# Substitutions in a minibinder against a Thermococcus LSM protein

The surface this binder covers, on an LSM domain-containing protein from Thermococcus, consists mostly of β-strands. It offers an exposed strand edge, hydrophobic side chains and a cluster of acidic residues. The 89-residue minibinder pairs its first strand with that edge and lays its first helix across the acids.

Target sequence: MSEGSPPLLEKILENWKGKKVALAVGGDHSFTGTLEEFDEEIVVLKNVIDVVGNQGKSLIVKIDDVNWIMLLE

Starting binder sequence: MSEEELERFLRLLRKVARRFARLANLSEESPVFRRLVAALAKGLLKAMHGPYAIFIYETESPLFSVDVEDPDGLDIIRVRVPKNLEENN

In silico complex, binder last:
């Protein structure tokens, strides 16, 4: 998502709130978690698991750094 | 750093710090919160010119910690939160 993105993308993410997603950021870094919130600057997941299985309470990433996001539910 | 970059940085820092305070049930007026904001700011300043992620864990340790790792092009700012933060101050 970038500056000036269509309202449709925001509606898609709003529909995904509370659902399990996979999110890729940076090189080969991906995470799974529940989409908790987002705005024009950040995306927040909760109950997060990284690629090696480490568990965390929350992940916060810059939306501009997200390579892709995938609905898992 | 430009004024626009500084304002964006401070806005982001505030968003992250407030989320952290909610997760830790920590008063934004506490000395612990101020120390955590300072540590987080240092981590964010280190990572701000590239991709980064902030990964928040609970820990059995009574101490907060904030570390920055750079595994293969993503700076991961790890924030470790004591389970009993409010009891530890």
């Amino acid at each position: 998502m970038s500056e000036g993105s269509p309202p449709l993308l925001e509606k898609i993410l709003e529909n995904w709130k509370g659902k399990k997603v996979a999110l890729a950021v940076g090189g080969d870094h991906s995470f799974t978690g529940t989409l908790e919130e987002f705005d024009e600057e950040i995306v927040v997941l909760k109950n997060v698991i990284d690629v090696v299985g480490n568990q965390g309470k929350s992940l916060i990433v810059k939306i501009d750094d997200v390579n892709w996001i995938m609905l898992l539910e | 750093m430009s004024e626009e970059e500084l304002e964006r940085f401070l806005r982001l820092l505030r968003k992250v710090a407030r989320r952290f305070a909610r997760l830790a049930n920590l008063s934004e007026e506490s000395p612990v919160f101020r120390r955590l904001v300072a540590a987080l700011a240092k981590g964010l300043l280190k990572a701000m010119h590239g991709p980064y992620a902030i990964f928040i864990y609970e820990t059995e340790s009574p101490l907060f910690s904030v570390d920055v790792e750079d595994p293969d092009g993503l700076d991961i700012i790890r924030v470790r939160v004591p389970k009993n933060l409010e009891e530890n101050n």

All structures and binding effects are predicted rather than measured, and may be mistaken. Each trial alters the baseline, meaning the best binder so far, and is compared with it.

## Trial 1: Arg19→Ile

Arg19→Ile is predicted to be strongly deleterious. From the first helix, arginine forms salt bridges with target Glu36 and Glu37, hydrogen-bonds to Ser58 and rests against Val44 and Ile60. Isoleucine makes no lasting contact, the binder shifts, and its Arg11 and Lys15 lose their salt bridges, although others form elsewhere. In this background, arginine appears to anchor the helix.

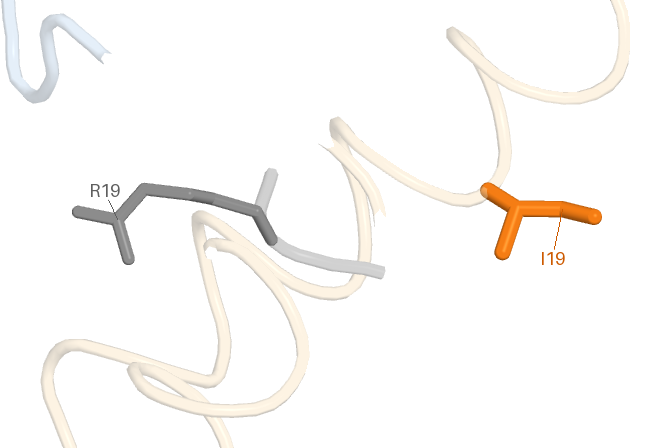
Arg19→Ile, with the old binder overlaid on the new pose; close-ups show old side chains in gray, new ones in orange and target residues, where drawn, in blue. These views use one predicted model apiece and draw its polar contacts as dashes; a bond that most other predictions lack is treated as absent in the text.

## Trial 2: Ile54→Trp/Asp72→Met

With Ile54→Trp/Asp72→Met, the design is far less likely to bind, by the model. Binder Ile54 meets target Ile60 through both strand pairing and packing, while loop residue Asp72 only grazes target Gly27 and His29. The variant cannot be placed reliably. Bulky tryptophan may disrupt the pairing, but neither substitution is tested alone.

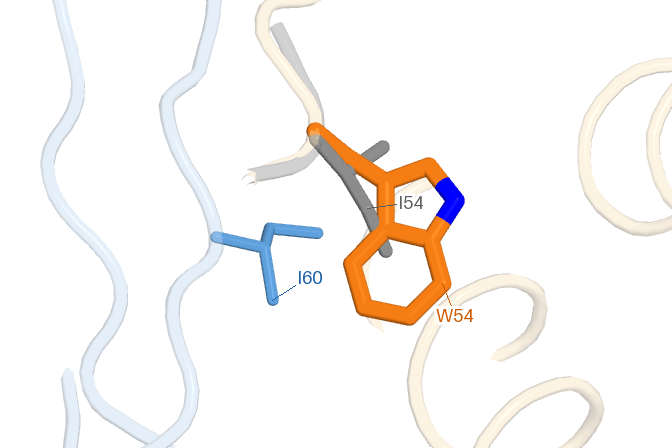
Ile54→Trp beside target Ile60.

## Trial 3: Arg19→Val/Leu23→Asp

The helix substitutions Arg19→Val/Leu23→Asp are predicted to be deleterious. Of arginine's target partners, valine retains only Val44. Binder position 23, previously just brushing target Lys57 and Ser58, now puts a negative charge near target Glu36. Lost salt bridges and new repulsion could each contribute.

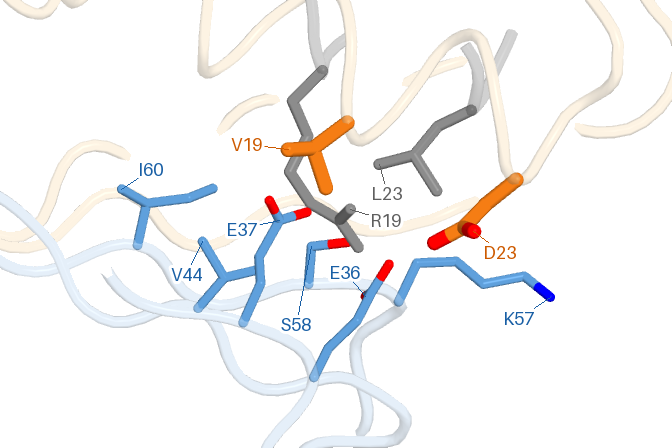
Arg19→Val/Leu23→Asp with target Glu36, Glu37, Val44, Lys57, Ser58 and Ile60.

## Trial 4: Glu58→Leu

Glu58→Leu leaves the design less likely to bind, by the model. Either side chain lies against target Lys57 from the binder's first strand, but only glutamate forms a salt bridge. Packing alone apparently cannot replace that attraction.

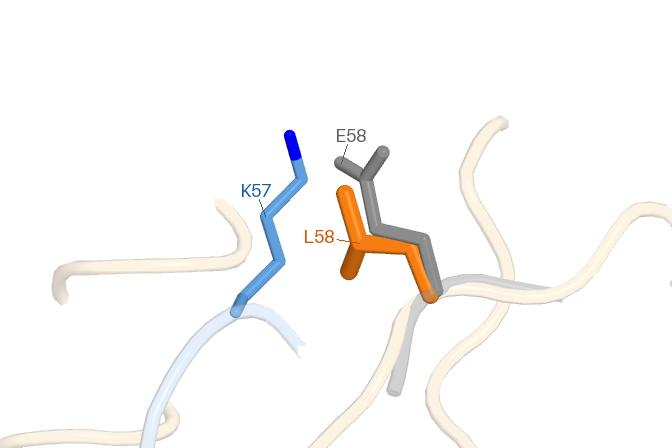
Glu58→Leu next to target Lys57.

## Trial 5: Pro71→Glu

Pro71→Glu is predicted to be beneficial and enters the baseline. In the second strand, proline scarcely reaches target His29, whereas glutamate packs against it and makes a backbone hydrogen bond. Proline lacks an amide hydrogen and restricts the backbone, so its removal may matter more than the added charge.

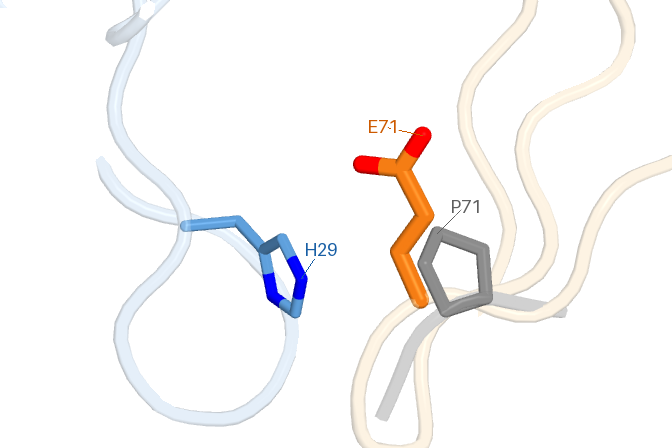
Pro71→Glu alongside target His29.

## Trial 6: Lys15→Asn

By the model, Lys15→Asn makes binding much less likely. Lysine reaches from the first helix to form salt bridges with target Asp39 and Glu41. Asparagine keeps only a marginal contact with Asp39, and binder Arg11 stops packing against Glu41. This acidic loop seems to favor a long, positive side chain.

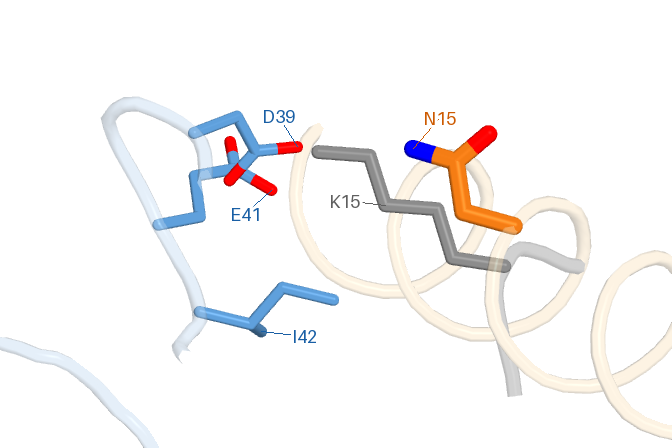
Lys15→Asn with target Asp39, Glu41 and Ile42.

## Trial 7: Tyr52→Phe/Ala53→Ser

Tyr52→Phe/Ala53→Ser, in the first strand, is predicted to be strongly deleterious. Phenylalanine preserves packing against target Lys62 and adds a backbone hydrogen bond to Asp65. Serine, like alanine, only skims target Leu59, Ile60 and Val61. A hydroxyl may suit those hydrophobic neighbors poorly, but the contacts do not explain so large a loss.

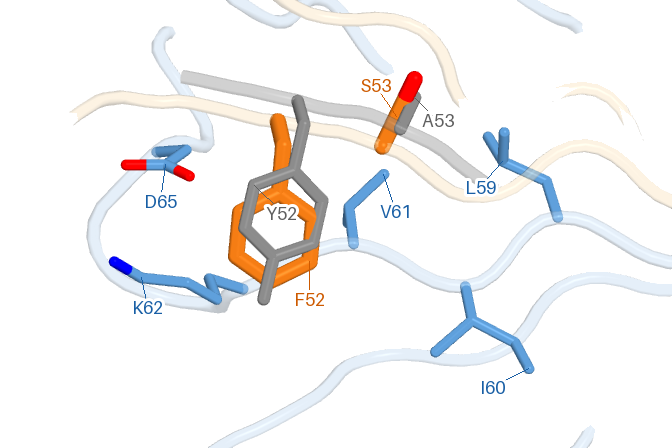
Tyr52→Phe/Ala53→Ser with target Leu59 through Lys62 and Asp65.

## Trial 8: Pro51→His

The Pro51→His variant is much less likely to bind, by the model. This loop proline sits against target Gly26 and Asp65. Histidine keeps the Asp65 contact and adds a hydrogen bond there, but loses Gly26, while binder Arg11 loses its packing against target Glu41. Proline's rigidity may help shape the turn into the first strand.

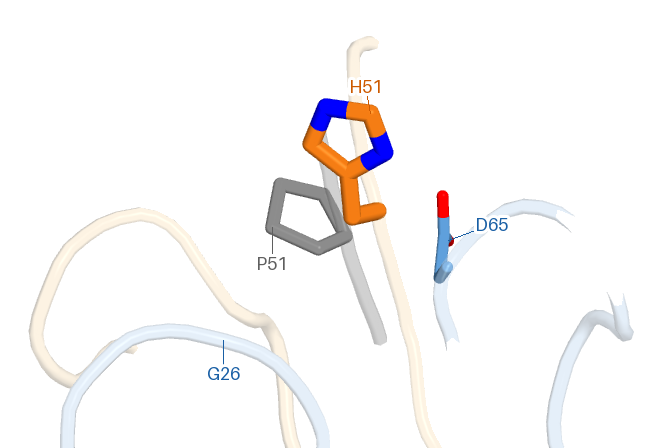
Pro51→His near target Gly26 and Asp65.

## Trial 9: Leu74→Ile

Leu74→Ile is predicted to be neutral, so leucine stays. Both isomers pack from the third strand against target Val25 and His29, suggesting some tolerance of hydrophobic shape. Elsewhere, binder Glu71 changes how it hydrogen-bonds to His29, and binder Arg22 loses a salt bridge with target Glu37.

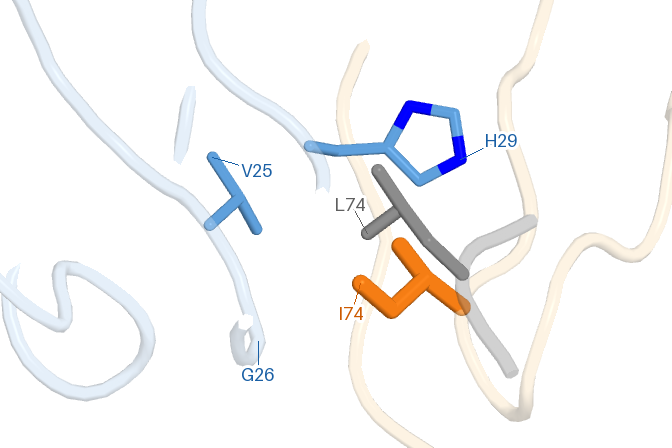
Leu74→Ile with target Val25, Gly26 and His29.

## Trial 10: Phe20→Ala

Phe20→Ala makes the design more likely to bind, by the model, and is carried forward. Neither residue at this helix position touches the target consistently. However, binder Leu23, Tyr52 and Ala53 gain packing against target Lys57, Val61 and Phe31, respectively, while binder Arg11, Lys15 and Arg19 give up some contacts. The benefit is probably indirect, with removal of the ring letting the binder settle differently.

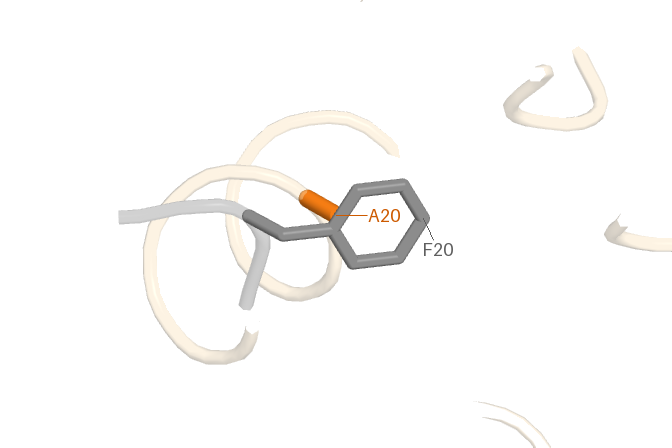
Phe20→Ala, with no target residue near enough to draw.

## Trial 11: Arg19→Phe/Ala53→Arg

Arg19→Phe/Ala53→Arg is predicted to be highly deleterious, and no dependable binding arrangement emerges. Phenylalanine cannot reproduce the salt bridges to target Glu36 and Glu37, and the new arginine puts bulk and charge where alanine met target Phe31. Either change, or both, could be responsible.

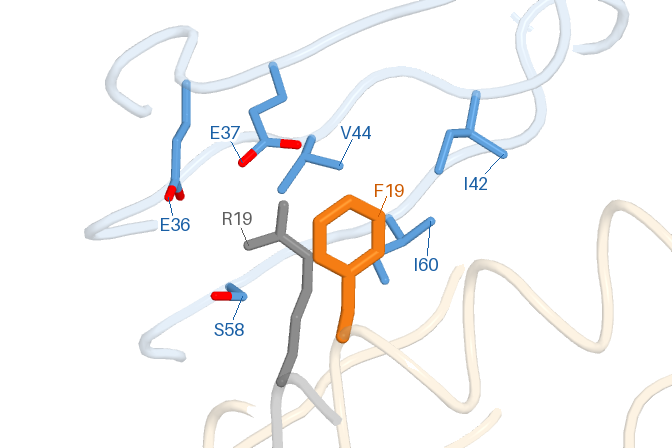
Arg19→Phe with target Glu36, Glu37, Ile42, Val44, Ser58 and Ile60.

## Trial 12: Arg8→Tyr/Ile76→Tyr

Binding is less likely with Arg8→Tyr/Ile76→Tyr, by the model. In the first helix, Tyr8 retains arginine's packing against target Glu41 and also reaches Lys62. In the third strand, Tyr76 trades a faint contact with target His29 for packing against Phe31 and a hydrogen bond to Asp50. These gains do not account for the decline, though losing positive charge near the acidic loop might.

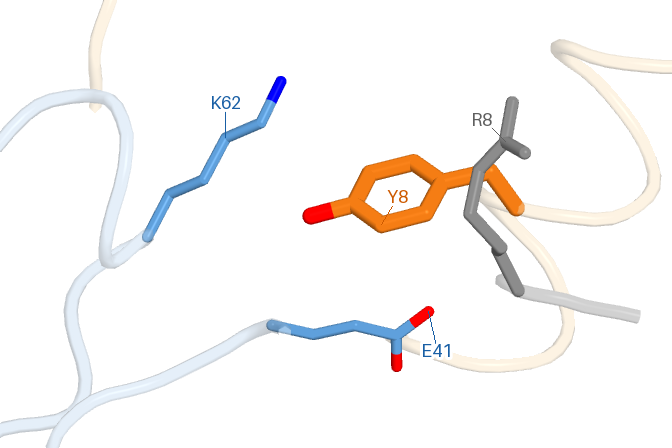
Arg8→Tyr beside target Glu41 and Lys62.

## Trial 13: Leu23→Asp/Tyr57→Gln

Leu23→Asp/Tyr57→Gln is predicted to be beneficial, and both substitutions join the baseline. Asp23 keeps leucine's packing against target Lys57, adding a backbone hydrogen bond to it and a hydrogen bond to Ser58. In the first strand, where tyrosine made only glancing contacts, Gln57 bonds to the backbone of target Gln55 and rests on Gly56.

These polar contacts plausibly outweigh packing lost at target Phe31 and Val61, although the credit cannot be divided. Unlike in trial 3, aspartate here accompanies binder Arg19 and Ala20, so its effect may depend on its neighbors.

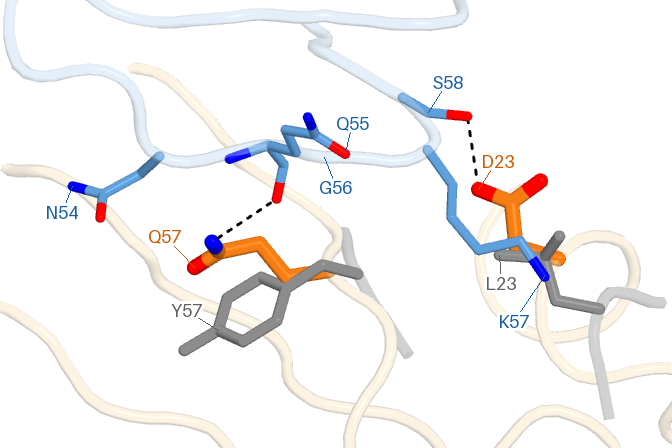
Leu23→Asp/Tyr57→Gln along target Asn54 through Ser58.

## Trial 14: Leu12→Ile

The Leu12→Ile variant is about as likely to bind as the baseline, by the model, and is not kept. Leucine in the first helix lightly touches target Ile42, and isoleucine grazes both Ile42 and Glu41. A conservative change at such a peripheral contact probably alters little.

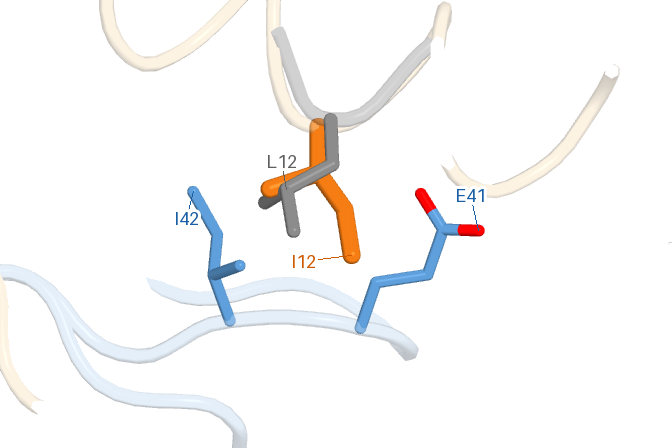
Leu12→Ile near target Glu41 and Ile42.

## Trial 15: Arg19→Ile/Asp23→Glu

Arg19→Ile/Asp23→Glu is predicted to be neutral, leaving the baseline unchanged. Isoleucine gives up the salt bridges to target Glu36 and Glu37 but, unlike in trial 1, packs against Val44 and Ile60. Binder Glu23 preserves the hydrogen bonds to target Lys57 and Ser58 despite lying near negatively charged Glu36. The substitutions now surrounding position 19 may make the helix less dependent on arginine.

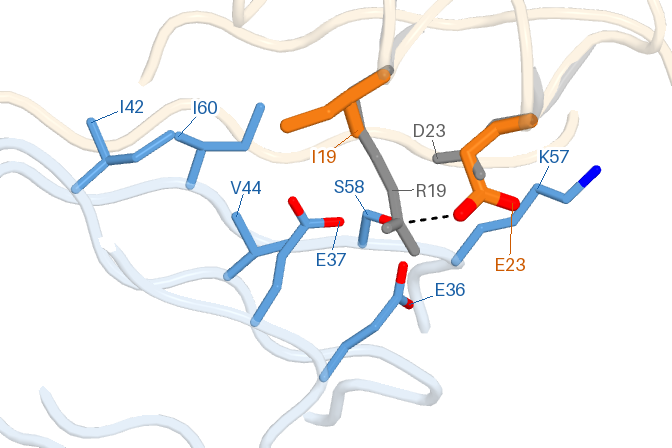
Arg19→Ile/Asp23→Glu with target Glu36, Glu37, Val44, Lys57, Ser58 and Ile60.

## Trial 16: Ala53→Val/Glu71→Val

Ala53→Val/Glu71→Val is predicted to be neutral and is not adopted. Where alanine made little contact, Val53 nestles against target Val25, Phe31, Leu59 and Val61. Val71 retains glutamate's packing and backbone hydrogen bond with target His29. That fits a backbone role for binder position 71, although the two substitutions could have offsetting effects.

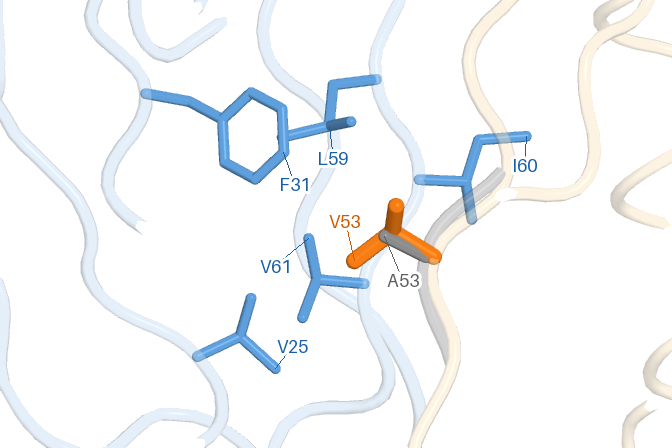
Ala53→Val among target Val25, Phe31, Leu59, Ile60 and Val61.

## The resulting design

The best design carries Phe20→Ala/Leu23→Asp/Tyr57→Gln/Pro71→Glu and is far more likely to bind than the start, by the model, with a confidently predicted interface.

Final binder sequence: MSEEELERFLRLLRKVARRAARDANLSEESPVFRRLVAALAKGLLKAMHGPYAIFIQETESPLFSVDVEDEDGLDIIRVRVPKNLEENN

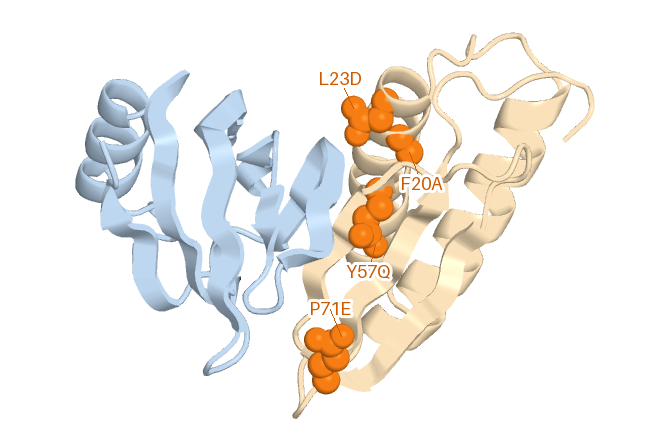
The whole final complex, with the target pale blue, the binder pale orange and side chains that differ from the start as orange spheres.

## What this target wants from a binder

The predictions favor a paired strand, with binder Ile54 and Ile56 bonding to the target backbone at Ile60, Lys57 and Ser58. Binder Phe55 and an aliphatic residue at 74 supply hydrophobic packing, and an acid at 58 complements target Lys57.

Along the helix, they favor long, positive side chains: binder Arg11 and Lys15 facing the target's Asp39–Glu41 loop, and Arg19 and Arg22 facing its Glu36–Glu37 patch. Isoleucine at 19 is tolerated only in the later background with Glu23. The model also prefers a small residue at binder position 20, hydrogen-bonding Asp23 and Gln57 together, and a residue at 71 that allows a backbone bond to target His29.

The predictions argue against removing the binder's charges at 15 or 58 and against histidine in place of Pro51. Less certainly, because the evidence comes from paired substitutions, they disfavor polar or charged residues at 53 and large aromatics at 8, 54 and 76.